The surface this binder covered was mostly a stretch of beta strands, bordered by loops and the end of a helix. It belonged to a putative beta-lactamase-inhibitor-like, PepSY-like domain-containing protein from Cytophagales.

The target: MKRNTASLTTLAIALSTVVFAQRLAADKVPAAIKQAFAKAYPTAKAVKWDKEGKDYEASFEQGEDELSVVFDEKGQVLETEKEIKFSELPAAVQQALKGKKVKEAAIIMKGGKTMYEAEVGGKDLMFDSEGKPIK

The starting binder, a miniprotein of 65 residues: MDEFEDDEDVDLAEFRRQYAGESDSLLRIAIQMLRQLIESGAATEEYRRRYRMLLAGYRLRKAAQ

Structure prediction before any mutation:
Amino acid sequence: MKRNTASLTTLAIALSTVVFAQRLAADKVPAAIKQAFAKAYPTAKAVKWDKEGKDYEASFEQGEDELSVVFDEKGQVLETEKEIKFSELPAAVQQALKGKKVKEAAIIMKGGKTMYEAEVGGKDLMFDSEGKPIK
Amino acid sequence: MDEFEDDEDVDLAEFRRQYAGESDSLLRIAIQMLRQLIESGAATEEYRRRYRMLLAGYRLRKAAQ
């Protein structure tokens, strides 16, 4: 599986697994979730929704930034992701990627952890803040 | 921040573990991401605790410069 990095179709799929993800029309997203999203991201544009099992993911643009957020059925955030520049990755992660052609990078907050993603050769590589790979 | 100074311990050891190699720019990005979630009303307590930790850690780092 490859995360689609085009701004309107980016799907922040968890890492190494393919789950059932379905593109969802906005009117199929619970109102409470849309309200929480609109309050958090009032300037969001190009918003796309996907259902991932029982969860809802918004992929969107904010200014020049590409972001995604995953809500549970209750409207609480499970995961958020923001595209960042390679130079904004932790130094240890940049070192782990030395010599590789990194196409895109991101910071991901999921549960109580912060992780970093880099797209290399069409694959998403994941790291912790110390530059250690995460599956 | 009055909130973290008044009432709660901030886990600065976790701040150092997770953000030791992060630039001031990346810290500001992370803080902004969390602030937006908190303003939505959709942030869990875990994200609110992370926000307080990041703010406290960032302010201490800046004060030490």

The binder's second helix lay across the target's strands, with Met33 near the middle. One end of that helix reached target Ala40 and Tyr41, and the other, with the preceding loop, reached target Pro90 and Tyr116. The third helix sat beside the target loop around Gly112. No affinities were measured, so every structure and outcome here is a computed prediction.

## Mutant 1: S40A and Y47Q

We begin with Ser40, in the binder's second helix, which rested against target Ala36 and Ala40. Tyr47, in the third helix, leaned on target Val77 and hydrogen-bonded to the backbone of Leu78 and Met109.

Predicted binding was stronger than for the starting design, and both replacements were kept. The new alanine met target Lys39 and Ala40, while Gln47 only grazed Val77. Alanine favors helices and may have suited this close approach, but contacts were lost overall, so they did not explain the gain.

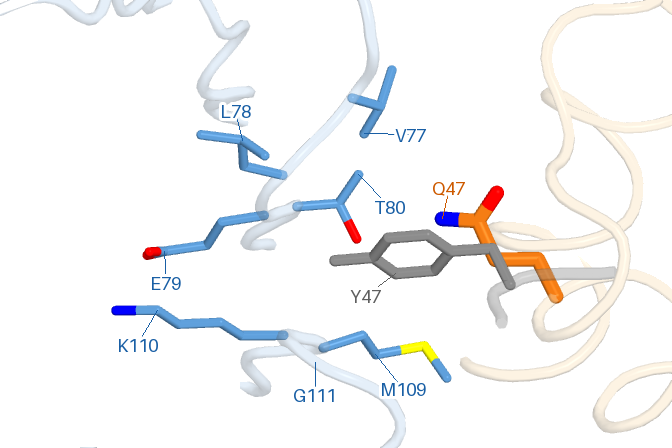
Y47Q near target Val77, Leu78 and Met109, with the old side chain gray, the new one orange and target residues blue. These views use one predicted model apiece and draw its polar contacts as dashes; the discussion ignores those that don't recur across predictions.

## Mutant 2: Q36F and Q47I

Gln36, in the binder's second helix, touched target Tyr41 and hydrogen-bonded to Gln62 and the backbone of Ala40. Binder Gln47 just brushed target Val77.

This pair was predicted to bind far more weakly, and was dropped. Phe36 still lay against target Ala40 and Tyr41, and Ile47 hardly met Val77. A phenyl ring cannot make the amide's hydrogen bonds, which was the likeliest cost, although Ile47 may have contributed.

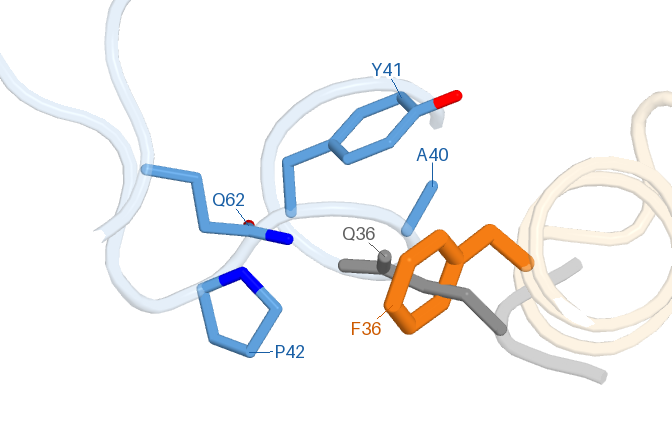
Q36F beside target Ala40, Tyr41 and Gln62.

## Mutant 3: E22F and I29L

Now take the other end of the site. Glu22, in the binder's first connecting loop, touched target Pro90 and hydrogen-bonded to Tyr116. Ile29, in the second helix, lay against target Lys82.

Modelled binding was much weaker, and the best design so far stood. The complex could not be placed reliably, leaving no new contacts to read. Phenylalanine could not have preserved the hydrogen bond, but leucine's different branching may also have mattered.

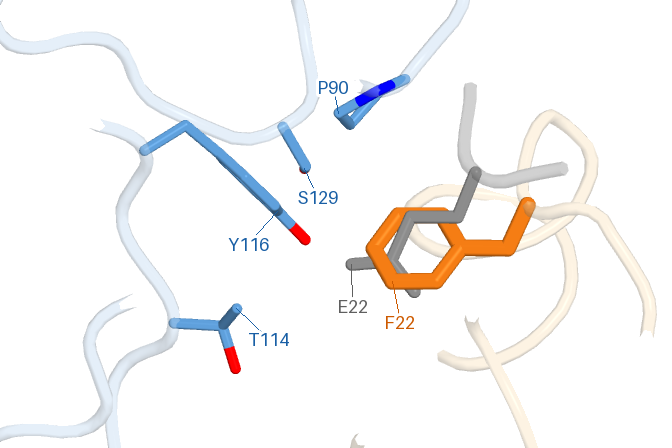
E22F with target Pro90, Thr114, Tyr116 and Ser129.

## Mutant 4: M33W and A40D

Binder Met33 nestled among target Thr80, Glu81, Lys82, Ile107 and Met109. Binder Ala40 sat against target Lys39 and Ala40.

The prediction was for far weaker binding, with no dependable arrangement of the chains, so neither replacement stayed. A rigid indole may have been too large for the methionine's space, and aspartate brought charge to a snug contact. Either could have been responsible.

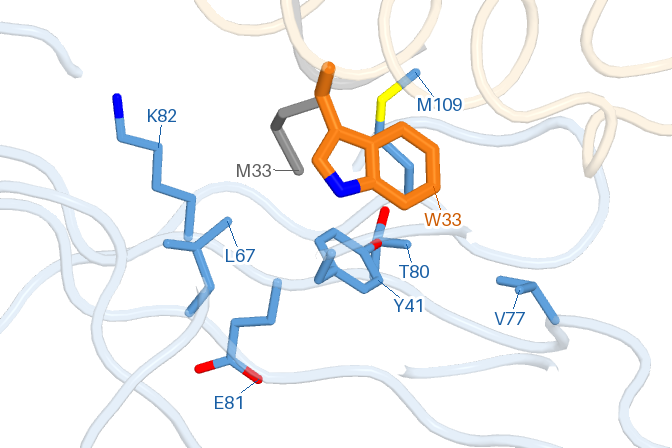
M33W, laid onto the earlier design's pose, among target Thr80, Glu81, Lys82 and Met109.

## Mutant 5: R17Y and I29V

Arg17, in the binder's first helix, had only a glancing contact with target Glu130. Binder Ile29 rested on target Lys82.

Here predicted binding was weaker, and the mutant was set aside. Tyr17 found no lasting partner, and the shorter Val29 met target Ile107 in place of Lys82. Losing a positive charge near Glu130, or some nonpolar bulk over the strands, could account for it.

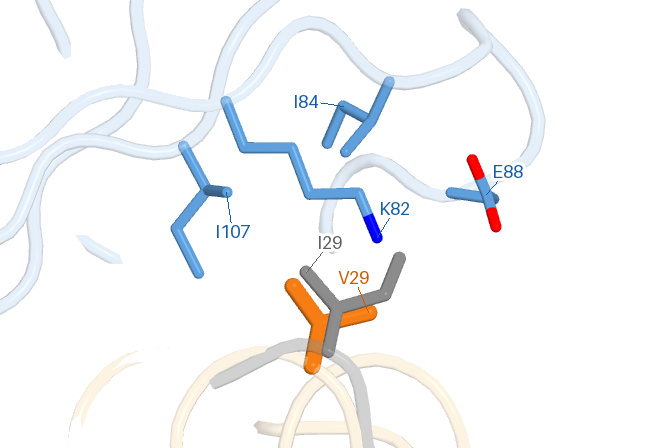
I29V near target Lys82, Ile84, Glu88 and Ile107.

## Mutant 6: R17Y and M33Q

The same replacement of binder Arg17, at the fringe by target Glu130, came with a change to Met33, which spanned the strands carrying target Lys82 and Ile107.

Binding was computed to be much weaker, the docking was uncertain, and the pair was discarded. Since R17Y had appeared in a milder loss, suspicion fell on Gln33. Glutamine is about as long as methionine, but its amide is probably costly to bury here.

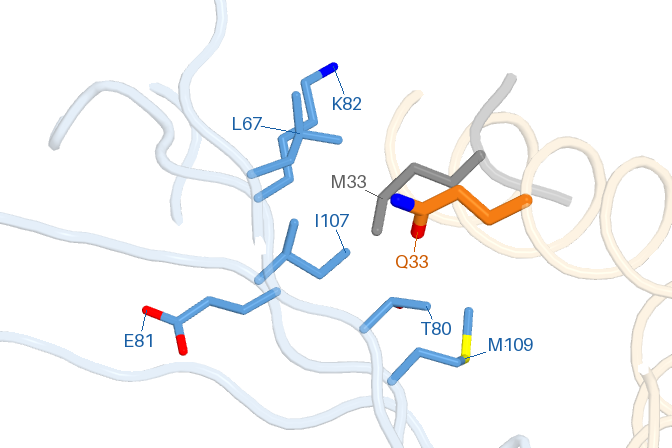
M33Q with target Thr80, Lys82, Ile107 and Met109.

## Mutant 7: E5D and R50G

Glu5, in the binder's opening loop, had no persistent contact with the target. Arg50, in the third helix, pressed on target Gly112 and hydrogen-bonded to its backbone.

Predicted binding became far stronger, and this was now the best design so far. Asp5 stayed out of contact, and Gly50 scarcely reached Gly112. Elsewhere, binder Gln47 gained a hydrogen bond to the backbone of target Val77, Glu46 shifted from target Gly112 to Gly111, and Glu22 took over from Tyr19 in bonding to target Thr114. Removing the long arginine perhaps let the binder settle better, though neither replacement was tested alone.

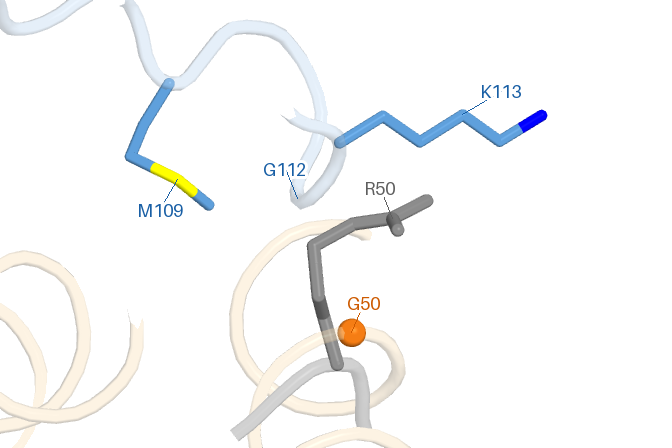
R50G beside target Met109, Gly112 and Lys113.

## Mutant 8: L26R and Q36H

Leu26, early in the binder's second helix, covered target Pro90 and Tyr116. Binder Gln36 held its hydrogen bonds to target Ala40 and Gln62.

Together they gave much weaker predicted binding and were not kept. Arg26 retained the leucine's contacts and added a hydrogen bond to the backbone of target Glu88, but His36 merely skimmed its neighbors. As with Phe36, the glutamine's hydrogen bonds were gone, which suggested they mattered. The charge at position 26 may have added to the cost.

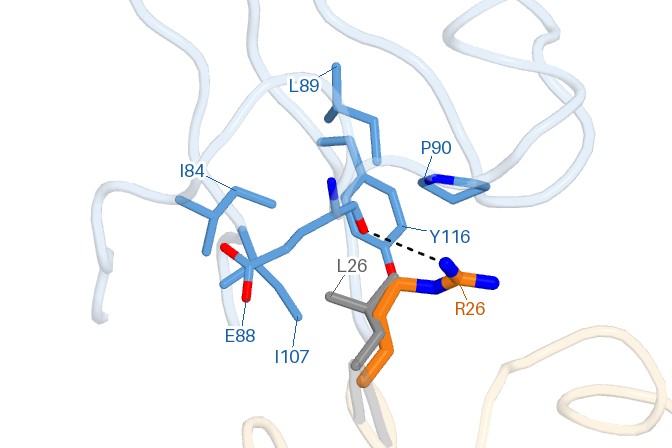
L26R near target Glu88, Pro90 and Tyr116.

## Mutant 9: E22Q and L26Q

By now binder Glu22 hydrogen-bonded to target Thr114 and Tyr116. Both it and binder Leu26 lay against target Pro90 and Tyr116.

The modelled binding was weaker, so both original residues remained. Gln22 kept the hydrogen bonds but traded target Pro90 for Ser129. Gln26 left Tyr116 and bonded to the backbone of target Glu88 and Leu89. Those new bonds may not have repaid the lost charge and nonpolar cover, but the contacts gave no clear explanation.

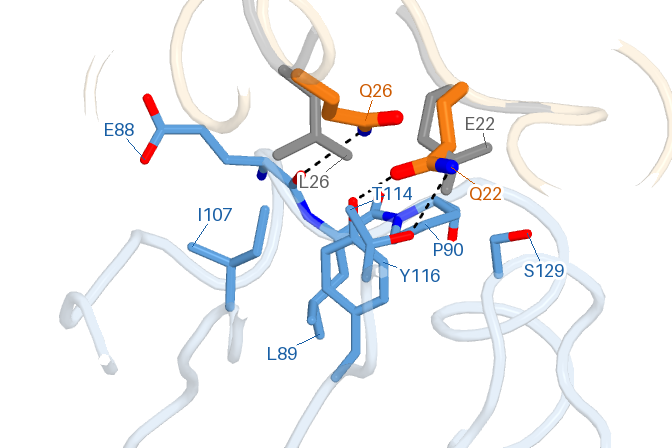
L26Q and E22Q with target Glu88, Leu89, Pro90, Thr114 and Tyr116.

## Mutant 10: A42V and E46K

Ala42, in the loop after the binder's second helix, lightly touched target Ala40 and Val77. Glu46, in the third helix, rested on target Gly111.

Predicted binding was essentially unchanged, and the pair was not adopted. Val42 reached target Lys39 and Lys46 stayed on Gly111, while a few contacts elsewhere slipped. Tolerating a charge reversal suggested that position 46 did not depend on its acid.

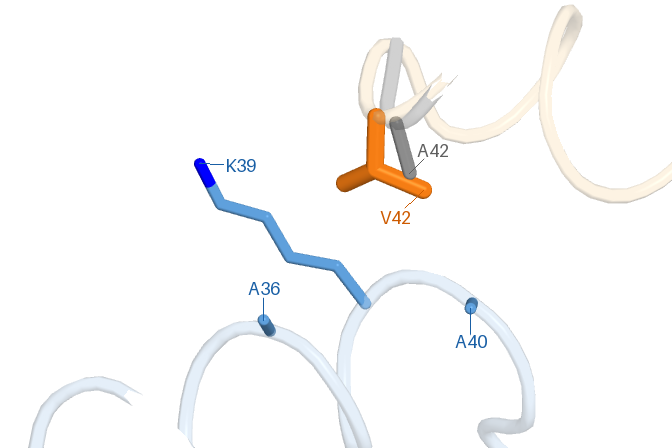
A42V near target Ala36, Lys39 and Ala40.

## Mutant 11: E22H and G41Q

We return to binder Glu22, with its hydrogen bonds to target Thr114 and Tyr116. Its partner in this mutant, binder Gly41, sat in a loop just within reach of target Lys39.

The computed binding came out about level, and the best design so far was retained. His22 bonded to Tyr116 and touched target Pro90 and Ser129, while Gln41 remained peripheral. A negative charge thus seemed optional at position 22, where a polar ring could also engage the tyrosine.

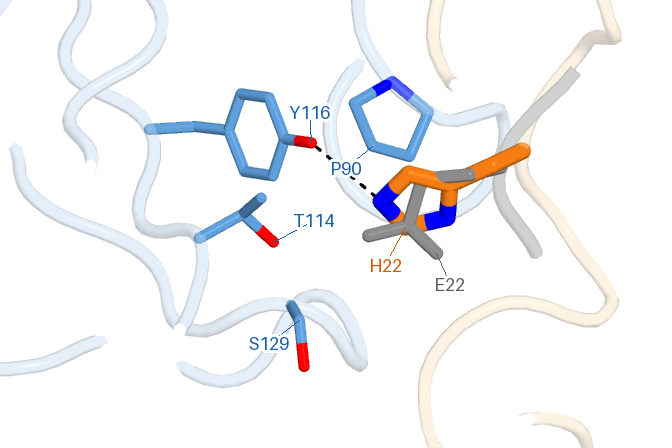
E22H with target Pro90, Thr114, Tyr116 and Ser129.

## Mutant 12: I29V and A40I

Binder Ile29 now only skirted target Lys82, Ile84, Glu88 and Ile107. Binder Ala40 directly faced the target's own Ala40.

Far weaker binding was predicted, without a trustworthy complex, and the mutant went no further. I29V had earlier been part of a smaller loss, so Ile40 was the likelier cause. A branched side chain probably lacked room against the target's helix, which would also fit the result with aspartate.

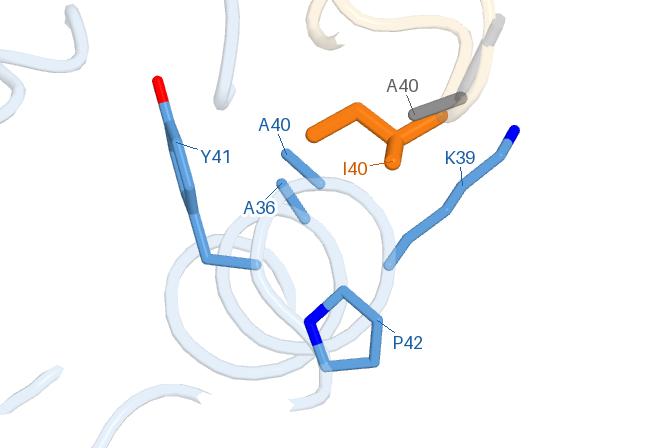
A40I, laid onto the earlier design's pose, near target Lys39, Ala40 and Tyr41.

## Mutant 13: E22D and L34F

Binder Glu22 touched target Pro90 and bonded to Thr114 and Tyr116. Leu34, in the second helix, leaned on target Met109.

This mutant was predicted to bind more strongly and became the best design so far. The shorter Asp22 hydrogen-bonded to target Tyr116 and Ser129, and Phe34 extended from Met109 to Gly112 and Lys113. Binder Gln18 also gained a bond to the backbone of target Thr114. Broader cover by the ring and the rearranged polar contacts may both have helped.

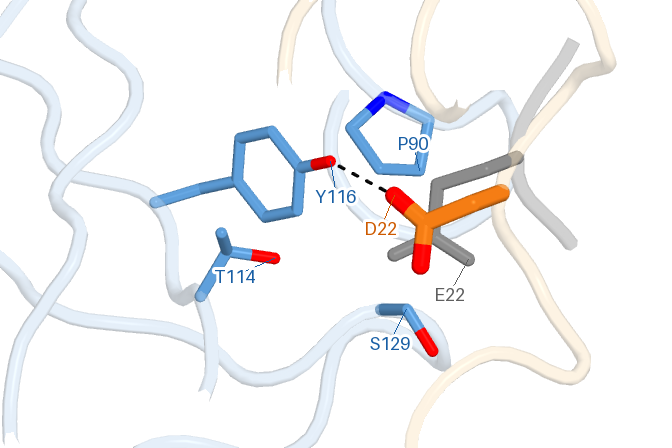
E22D beside target Thr114, Tyr116 and Ser129.

## Mutant 14: L26Q and E46D

In this new setting, binder Leu26 lay across target Glu88, Leu89, Pro90 and Tyr116, and binder Glu46 touched target Gly111.

Little changed in predicted binding, and the replacements were not carried forward. Gln26 kept Pro90 and again bonded to the backbone of Glu88 and Leu89, while Asp46 only brushed target Gly112. Hydrogen bonds apparently offset the lost packing this time. The earlier loss with Gln26 may therefore have come from E22Q or the different background.

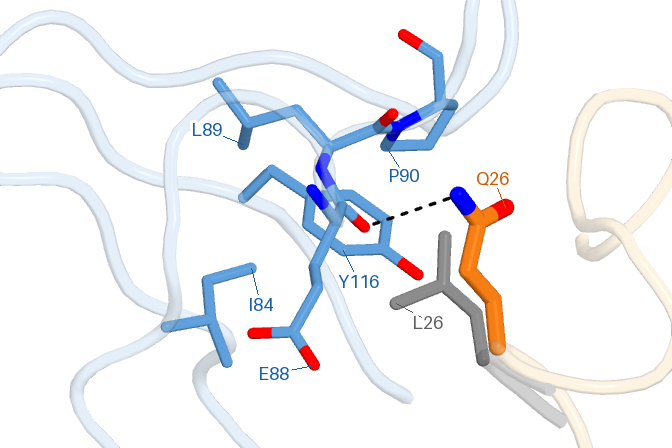
L26Q with target Glu88, Leu89, Pro90 and Tyr116.

## Mutant 15: L26K and E46D

Binder Glu46, next to target Gly111, again became aspartate, while Leu26, on the patch around target Pro90 and Tyr116, became lysine.

Predicted binding was weaker, and the pair was dropped. Lys26 held on to target Glu88 alone, and Asp46 stayed marginal. Because only position 26 differed from the previous mutant, we can attribute the difference to lysine. It seemed to offer neither leucine's packing nor glutamine's backbone bonds.

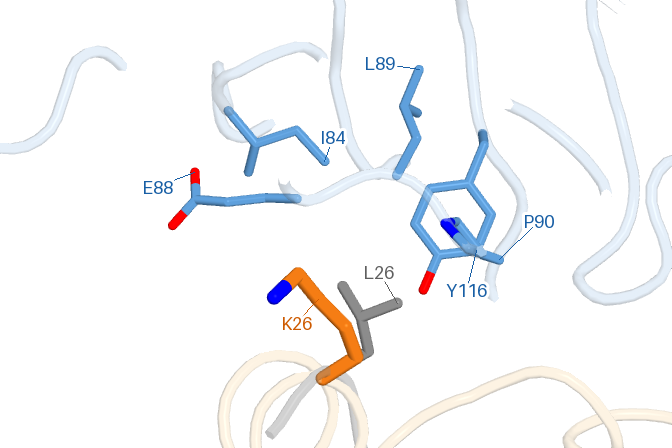
L26K near target Glu88, Pro90 and Tyr116.

## Mutant 16: M33R and E46Q

Binder Met33 was lodged among target Glu81, Lys82, Ile107, Ile108 and Met109, with binder Glu46 out at target Gly111.

The outcome was much weaker predicted binding and an unreliable placement, so neither replacement was retained. Position 46 had accepted lysine and aspartate, which pointed to Arg33. Burying a positive charge near target Lys82 was probably unfavorable.

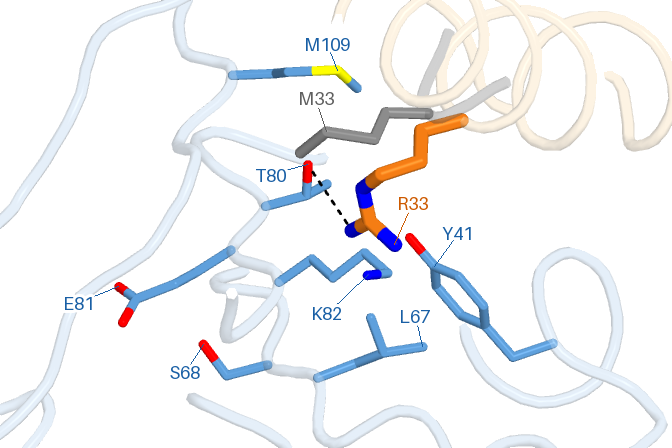
M33R among target Thr80, Glu81, Lys82 and Met109.

## What the target wanted

The best design overall was mutant 13, carrying E5D, E22D, L34F, S40A, Y47Q and R50G. Its complex was modelled with confidence, and its predicted binding was far stronger than at the start.

Its sequence: MDEFDDDEDVDLAEFRRQYAGDSDSLLRIAIQMFRQLIEAGAATEEQRRGYRMLLAGYRLRKAAQ

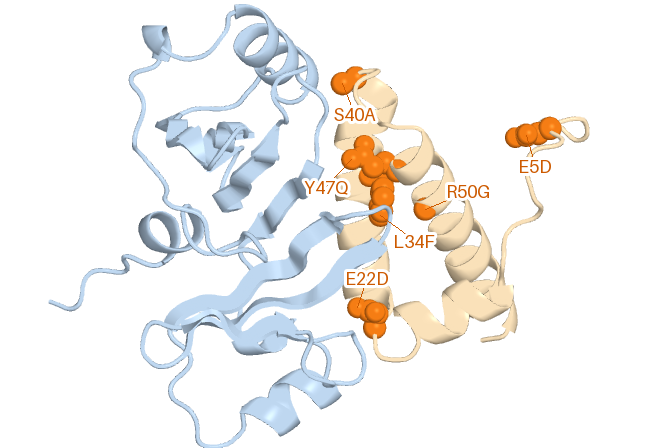
The whole final complex, with the target pale blue, the binder pale orange and side chains that differ from the start as orange spheres.

Remembering that replacements always came in pairs, we can say that the predictions favored an interface carried by the binder's second helix. It needed a flexible, nonpolar methionine at 33 over the strands, glutamine at 36 bonding to target Ala40 and Gln62, and a small alanine at 40. Isoleucine at 29 and phenylalanine at 34 extended the cover over target Ile107 and Met109, and leucine or glutamine at 26 suited Pro90.

Around that core, the predictions favored a hydrogen-bonding partner for target Tyr116 at binder position 22, with aspartate in the best design, and smaller residues at 47 and 50, while 46 was forgiving. They argued against bulky, polar or charged replacements at 33, rings at 36, branched or charged side chains at 40, and positive charge at 26.